# An antibody Fv against an Aquirufa response regulator

Our target was a LytR/AlgR family response regulator transcription factor from Aquirufa.

Target sequence: MTVTIRKEQSCTLVIGDQTICIKDILRIEGEGNYSKFHMQDGSKIISCRTLKYFEPYLLERGFIRPSKSAIVNMNAIQAIDFNIHKSIRLVNQHQVTISRRQIKPLKDLFKAAAQQS

Starting Fv, numbered sequentially along each chain: VH: DVQLQESGPSLVKPSQTLSLTCSVTGDSIDDHPWSWIRKFPGNRLEYMGYVDGGEYLFYNPSLKSRISITRDTSKNQYYLDLNSVTTEDTATYYCANYAGEYWGQGTLVTVSA VL: DIVLTQSPATLSVTPGNSVSLSCRASQSVSYLLHWYQQKSHESPRLLIKAAAIRHSGIPSRFSGSGSGTDFTLSINSVETEDFGMYFCQQRNSDPKTFGGGTKLEIK

Predicted structure:
């Protein structure tokens, strides 16, 4: 899978008393009622809000929701396999599973995003 | 089951402040951003702005400094104040969640002397 | 502000036939375009998000396509409950903006 269109990500989020730039997020992991932000520098930030809170804002700013447990920065994606492994590999080599329900919506989204270029 | 309901006056005089309340049930207003949209006669829709739980606000520049969107999490309500109204502010006003998935039924506000 | 131009302004169709509604943006909005339906005296109803993703509960006869500046809402085999106004909305840039609408009416 190739994605040549990148969304400008200069916006910030406030998590507790921290301000972070969304371009620095690799992925967000849902853990029960919490969200864990995996940052580009290797640090982790915990929020007491679920992925549901962040999703509508981030989906407009270059992120995707490949499963109920993950939000992923499109700019951090190294490779996507919709067919065999059904997974996303990030620039730090971490792999994120794509749920069966999300395969077609994500294919459609990436087709639309590629046409932007 | 998320529901939104607009409330407020249906008639406002020119130069006064239009004040509306959106009451939300089935979800917490502290959980994500909430919006105001209005529909003018002639089917023109205008996105007025949004408020979120992180103190971010957006106001449409077309409304300049006349608009204020606030919230009260203890009542699960958010509010629209539009100052110095004219007859051109006559519209049906909607509250909606940021993603546009849930809308109130709308309230017609007429600005007339 | 990004201007969305919808065409045609009115579309007359016999139930059972298929139609396509056009939305053209004054500059690229990427894939960040939503489609809404609004019937008389009702609130807008979200149909399609992100150009092509059908919202939960929306019948499969509705589909969206396009990216950048040109977008299409397709309704396969129009039913009588489909008549009303259709609006596109771009969400790429604030302020979010809407098209002027297409009225779908019975022929």
């Amino acid at each position: 899978m190739t994605v040549t269109i990148r969304k400008e990500q200069s916006c910030t989020l406030v998590i507790g008393d921290q301000t972070i730039c969304i371009k620095d997020i690799l992925r967000i992991e849902g853990e029960g009622n919490y969200s864990k932000f995996h940052m580009q520098d290797g640090s982790k930030i915990i929020s007491c809000r679920t992925l549901k809170y962040f999703e509508p804002y981030l989906l407009e700013r270059g992120f995707i929701r490949p499963s109920k447990s993950a939000i992923v920065n499109m700019n951090a994606i190294q490779a996507i396999d919709f067919n065999i492994h059904k997974s996303i590999r990030l620039v730090n080599q971490h792999q994120v599973t794509i749920s069966r329900r999300q395969i077609k919506p994500l294919k459609d989204l990436f087709k639309a995003a590629a046409q932007q270029s | 089951d998320v529901q939104l309901q607009e409330s407020g006056p249906s008639l406002v005089k020119p130069s006064q402040t239009l004040s509306l309340t959106c009451s939300v049930t089935g979800d917490s207003i502290d959980d994500h951003p909430w919006s105001w949209i209005r529909k003018f006669p002639g089917n023109r829709l205008e996105y007025m702005g949004y408020v979120d739980g992180g103190e971010y606000l957006f106001y449409n520049p077309s409304l300049k400094s006349r608009i204020s969107i606030t919230r009260d999490t203890s009542k699960n309500q958010y509010y629209l104040d539009l100052n110095s109204v004219t007859t051109e502010d006559t519209a049906t006003y909607y509250c909606a969640n940021y993603a546009g998935e849930y809308w109130g039924q709308g309230t017609l506000v007429t600005v007339s002397a | 502000d990004i201007v969305l131009t919808q065409s045609p302004a009115t579309l007359s169709v016999t139930p059972g036939n298929s139609v396509s509604l056009s939305c053209r943006a004054s500059q690229s909005v990427s894939y960040l375009l939503h489609w809404y339906q609004q019937k008389s005296h009702e609130s807008p109803r979200l149909l399609i998000k992100a150009a092509a993703i059908r919202h939960s509960g929306i019948p499969s006869r509705f589909s969206g396509s396009g990216s950048g500046t040109d977008f299409t809402l397709s309704i396969n085999s129009v039913e009588t409950e489909d008549f009303g106004m259709y609006f596109c909305q771009q969400r790429n840039s604030d302020p979010k903006t809407f098209g002027g609408g297409t009225k779908l009416e019975i022929k």

Every structure and binding change here was predicted by computation, not observed in an experiment.

## The light-chain loops and CDR-H3

The first mutant, light-chain H55E, was predicted to leave complex formation about the same. Neither histidine nor glutamate at this CDR-L2 position touched the target consistently, so the starting design remained the incumbent.

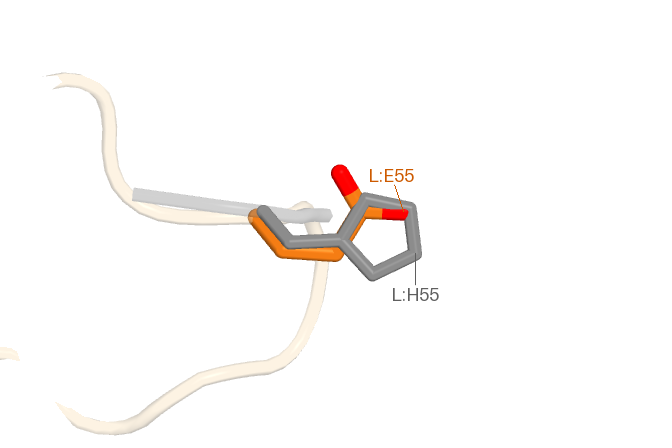
Light-chain H55E, with no target residue near enough to draw; close-ups show old side chains in gray, new ones in orange and target residues in blue. The close-ups each come from a single predicted structure, whose polar contacts are dashed; a bond that most other predictions lack is treated as absent in the text.

Next came heavy-chain Y98F with light-chain I53D, and the computed verdict was strongly detrimental. Heavy-chain Tyr98, in CDR-H3, had rested on the target's Pro56 and Glu60 and hydrogen-bonded to Glu60 and Arg61, while light-chain Ile53 lay against the target's Leu109. The mutant could not be placed reliably. Either the missing hydroxyl or a charge beside leucine could have been responsible.

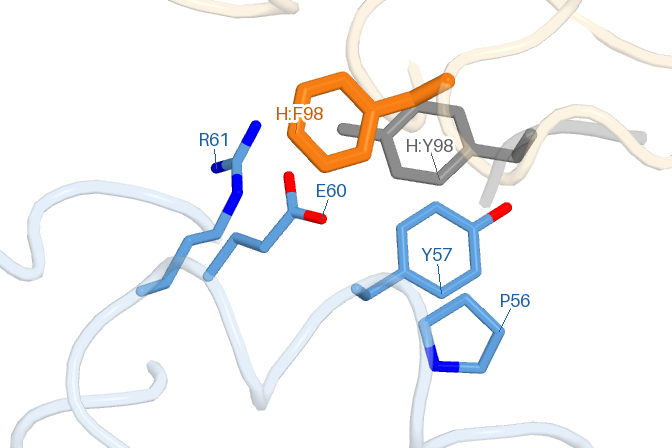
Heavy-chain Y98F with the target's Pro56, Tyr57, Glu60 and Arg61.

The predicted effect of light-chain L32R, judged against the incumbent, was a large reduction in binding. This CDR-L1 leucine had leaned on the target's Glu60, and with arginine no convincing complex emerged. A positive charge might seem to suit glutamate, but light-chain Arg91 and Lys96 already paired with it, perhaps leaving no place for another.

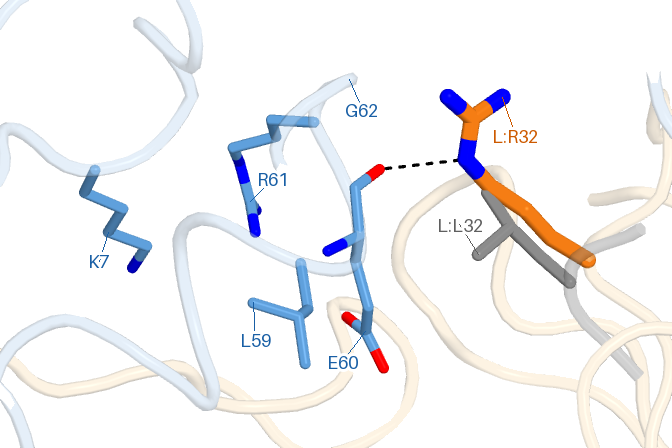
Light-chain L32R with the target's Lys7, Leu59, Glu60 and Arg61.

We checked heavy-chain Y98F with light-chain N92Y in silico, and it looked like a downgrade. Heavy-chain Phe98 kept the packing on the target's Pro56 and Glu60 but lost the hydrogen bonds. In CDR-L3, tyrosine gave up Asn92's bonds to the target's Lys7. The two costs could not be separated, though the surviving pose suggested that light-chain I53D had contributed to the earlier collapse.

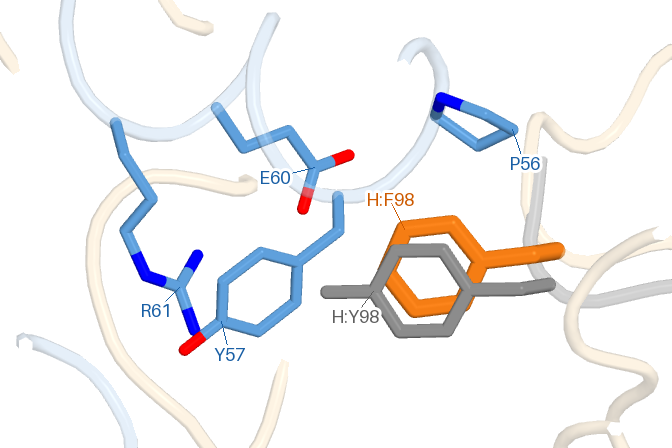
Heavy-chain Y98F beside the target's Pro56, Tyr57, Glu60 and Arg61.

The binder with light-chain Y31E was predicted to fall far short of the incumbent. The CDR-L1 tyrosine had covered the target's Leu109 and Ala113, and glutamate left no dependable pose. That nonpolar helical surface probably needed the ring and offered nothing to a carboxylate.

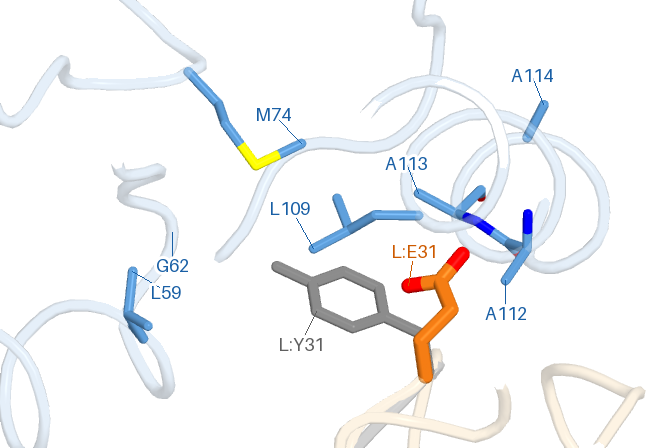
Light-chain Y31E, laid onto the earlier design's pose, with the target's Leu109, Ala112 and Ala113.

Light-chain N92K was expected to disfavor complex formation. Asparagine's hydrogen bonds to the target's Lys7 disappeared, and new packing between heavy-chain Tyr56 and the target's Ile5 did not compensate. Like tyrosine before it, lysine found no lasting contact, suggesting that the short amide fitted this spot better.

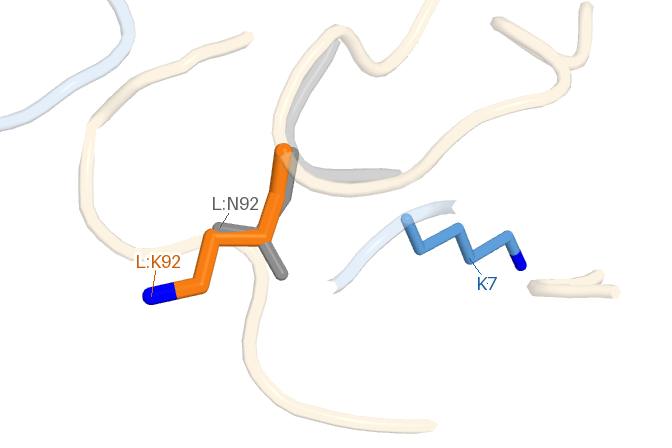
Light-chain N92K with the target's Lys7.

For light-chain L32Y, the computed verdict was inconsequential. Tyrosine kept the contact with the target's Glu60, reached Lys7 and hydrogen-bonded to the backbone of Gly62. A larger, uncharged side chain evidently fitted, but the extra contacts bought nothing clear, and leucine stayed.

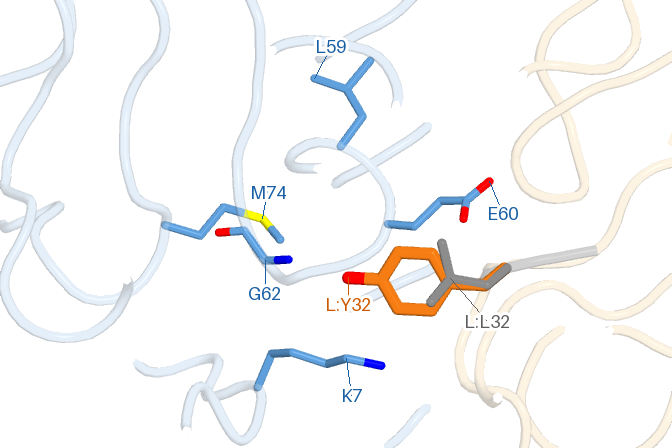
Light-chain L32Y with the target's Lys7, Glu60 and Gly62.

## Around CDR-H1, CDR-H2 and CDR-L1

The modelled effect of heavy-chain G53A with light-chain S30D was neutral. Where glycine had only grazed the target's Tyr53, alanine packed against it and made a backbone hydrogen bond. Light-chain Ser30 had brushed the target's Gln116; aspartate leaned on it and formed a salt bridge with Lys7. Heavy-chain Tyr50 gained a hydrogen bond to the target's Arg61, but light-chain Asn92 lost one to Lys7. The trade may have evened out, and neither change was kept.

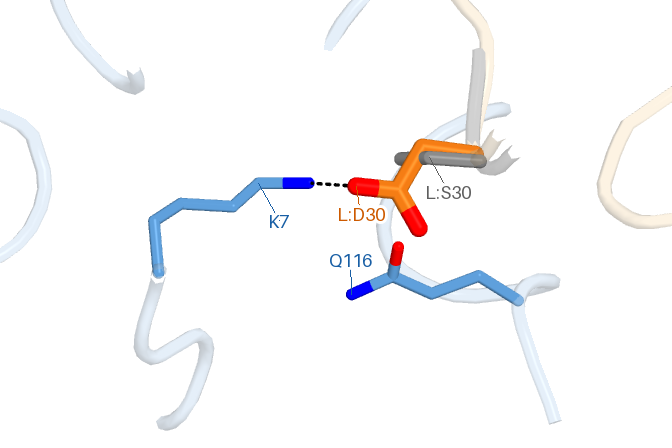
Light-chain S30D with the target's Lys7 and Gln116.

Heavy-chain Y50R with light-chain Y31R looked, in silico, like a severe downgrade. No trustworthy pose remained. Heavy-chain Tyr50 had lightly touched the target's Arg61, so arginine risked repulsion there, while the light-chain change again put a charge against the target's Leu109 and Ala113. Either might have sufficed.

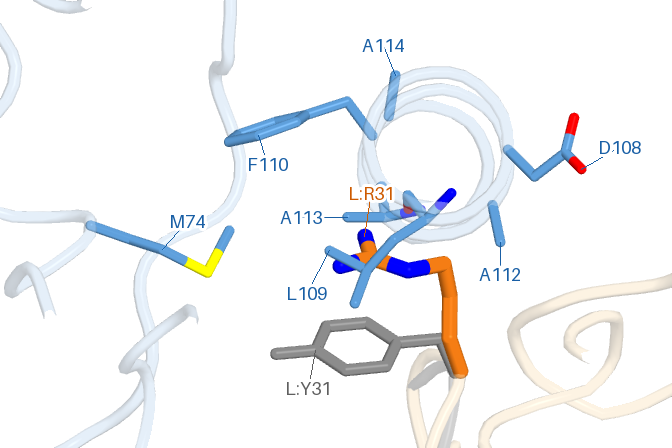
Light-chain Y31R, laid onto the earlier design's pose, with the target's Asp108, Leu109, Ala112 and Ala113.

The binder with heavy-chain D31M roughly matched the incumbent in predicted binding. Methionine, like aspartate, only skimmed the target's Tyr53. The pose shifted, and heavy-chain Tyr50 and Gly53 gained hydrogen bonds to the target's Arg61 and Tyr53, respectively, without clear benefit. Aspartate stayed.

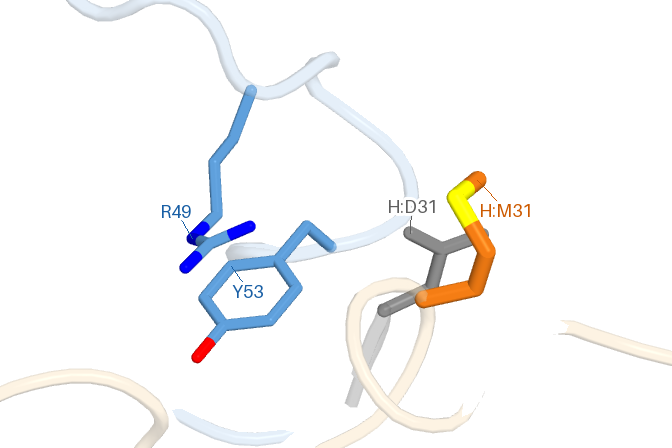
Heavy-chain D31M with the target's Arg49 and Tyr53.

Light-chain L32E was predicted to disfavor complex formation strongly. Leucine's contact with the target's Glu60 gave way to an unsettled complex, plausibly through repulsion between carboxylates. With arginine also costly and tyrosine tolerated, this position seemed to need an uncharged side chain.

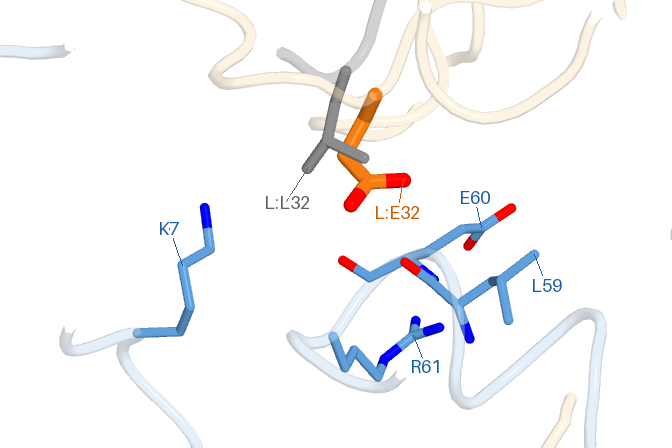
Light-chain L32E with the target's Lys7, Leu59, Glu60 and Arg61.

For heavy-chain G53Y with light-chain Y31F, the computed verdict was detrimental. The mutant had no reliable pose. A bulky ring replacing glycine may have crowded the target's Tyr53, or light-chain Tyr31 may have needed its hydroxyl, although its contacts with the target's Leu109 and Ala113 showed only packing.

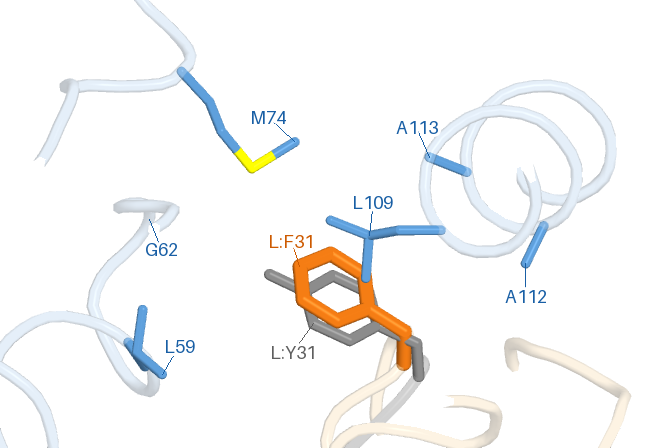
Light-chain Y31F with the target's Leu109, Ala112 and Ala113.

The predicted effect of heavy-chain H32S with heavy-chain D52Y was an improvement. In CDR-H1, His32 had grazed the target's Lys52, Tyr53 and Pro56, while serine grazed only Tyr53. In CDR-H2, Asp52 had made no lasting contact, but tyrosine packed against the target's Tyr53 and Tyr57 and hydrogen-bonded to the Tyr53 backbone. Light-chain Ser28 lost its bond to the target's Gln116. The aromatic packing was a plausible source of the gain, though neither change was tested alone. Both entered the new incumbent.

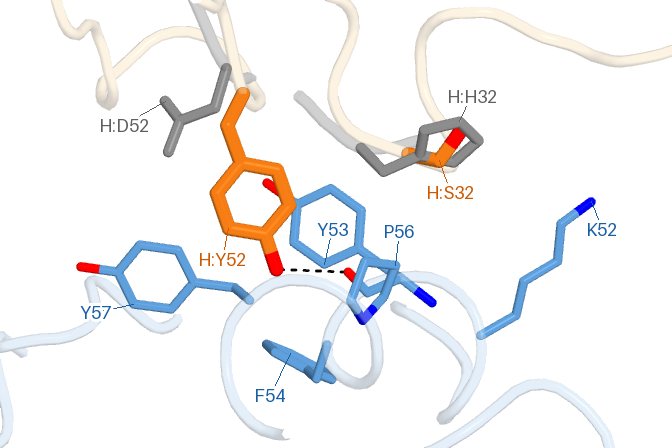
Heavy-chain D52Y and H32S with the target's Lys52, Tyr53, Pro56 and Tyr57.

## CDR-L2 and CDR-H2

We checked light-chain I53V in silico, and it looked like an upgrade. In the incumbent, isoleucine rested on the target's Pro105; valine touched both Pro105 and Leu109. Heavy-chain Tyr56 also gained packing on the target's Val14. The smaller, still nonpolar side chain may have let the Fv seat better, and it was carried forward.

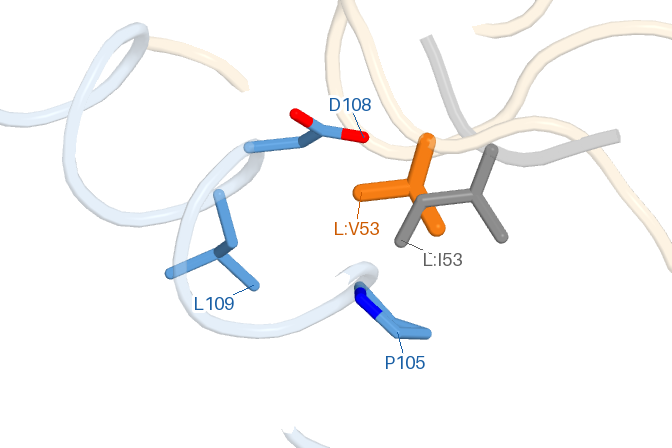
Light-chain I53V with the target's Pro105, Asp108 and Leu109.

The binder with heavy-chain Y56F was predicted to underperform this incumbent badly. Tyrosine had packed on the target's Val14 and hydrogen-bonded to its backbone; phenylalanine lay against the target's Leu13 and Tyr57 instead. Heavy-chain Tyr52 lost a bond to the target's Tyr57 backbone, and heavy-chain Glu55 lost its salt bridge to the target's Arg49. Light-chain Val53 did pick up the target's Asp108. The missing hydroxyl had apparently helped hold all of CDR-H2 in place.

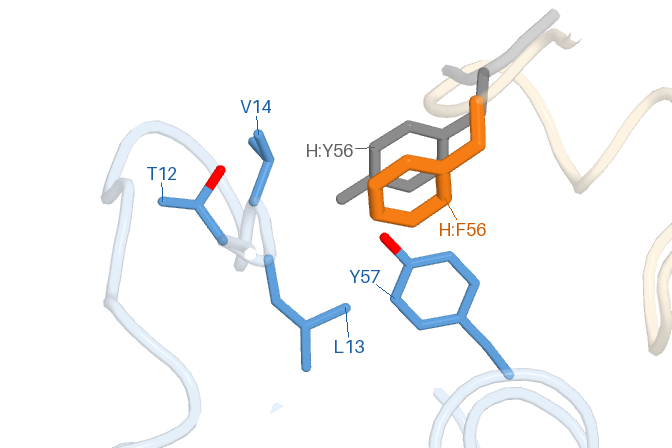
Heavy-chain Y56F with the target's Thr12, Leu13, Val14 and Tyr57.

## Glu60 and the CDR-L1 edge

Heavy-chain Y98N with light-chain S30A was expected to disfavor complex formation sharply. No credible pose survived. Light-chain Ser30 had scarcely reached the target's Gln116, whereas heavy-chain Tyr98 had covered the target's Pro56 and Glu60 and hydrogen-bonded to the latter. Losing that ring was the likelier cause, though it was not isolated.

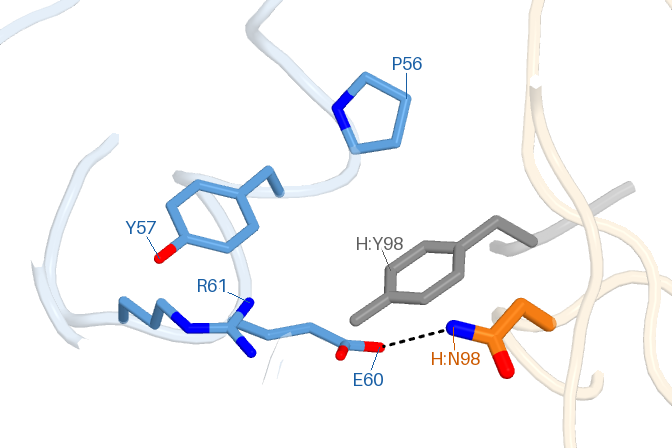
Heavy-chain Y98N with the target's Pro56, Tyr57, Glu60 and Arg61.

For light-chain R91I, the computed verdict was strongly detrimental. This CDR-L3 arginine had both packed against the target's Glu60 and formed a salt bridge with it. Isoleucine could offer no countercharge, which probably explained why the complex could no longer be placed with confidence.

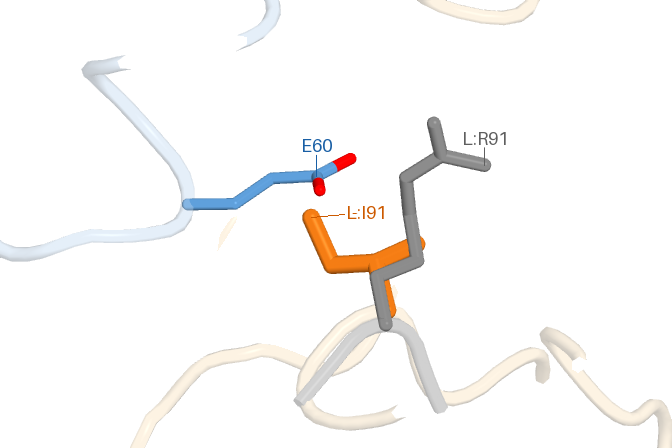
Light-chain R91I with the target's Glu60.

The modelled effect of light-chain S28H was neutral. Serine had already lost its hold on the target, and histidine established none, so the incumbent stood.

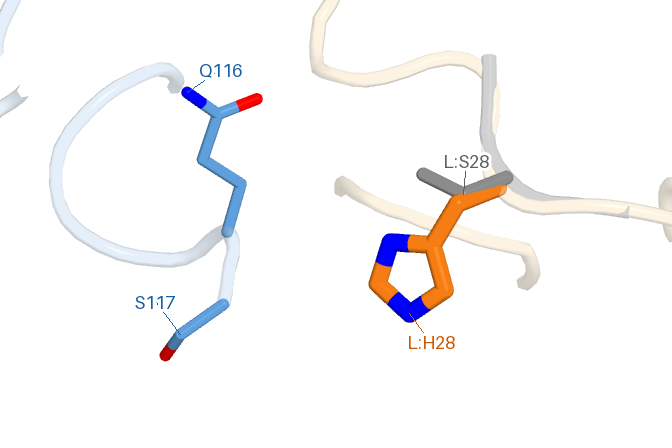
Light-chain S28H with the target's Gln116 and Ser117.

## The whole interface

The best design carried heavy-chain H32S and D52Y and light-chain I53V. It was predicted to bind far better than the start, with a confidently modelled interface.

Final sequences: VH: DVQLQESGPSLVKPSQTLSLTCSVTGDSIDDSPWSWIRKFPGNRLEYMGYVYGGEYLFYNPSLKSRISITRDTSKNQYYLDLNSVTTEDTATYYCANYAGEYWGQGTLVTVSA VL: DIVLTQSPATLSVTPGNSVSLSCRASQSVSYLLHWYQQKSHESPRLLIKAAAVRHSGIPSRFSGSGSGTDFTLSINSVETEDFGMYFCQQRNSDPKTFGGGTKLEIK

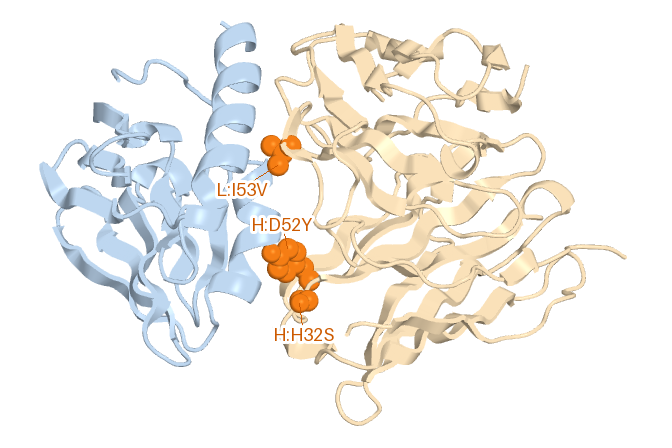
The final complex, with the target in pale blue, the binder in pale orange and side chains that differ from the start as orange spheres.

So what did this target want? Around its Glu60, the predictions favored positive partners, light-chain Arg91 and Lys96, with uncharged leucine or tyrosine at light-chain 32. They also favored heavy-chain Tyr98 across the target's Pro56 and Glu60, although it was only ever replaced alongside another change.

On the target's nonpolar patch from Pro105 to Ala113, they favored light-chain Tyr31 and a compact valine at light-chain 53. In the heavy chain, they favored Tyr52, introduced with Ser32, against the target's Tyr53 and Tyr57, and Tyr56 with its hydroxyl reaching the target's Val14 backbone. Heavy-chain Asp27, Asp30 and Glu55 supplied salt bridges to the target's Lys52 and Arg49, but were never varied.

The predictions argued against charges at light-chain 32 or facing the nonpolar patch, against replacing light-chain Asn92 with lysine, and against removing the charge of light-chain Arg91 or the hydroxyl of heavy-chain Tyr56. Changes at the margins made little difference, and extra contacts alone did not guarantee better predicted binding.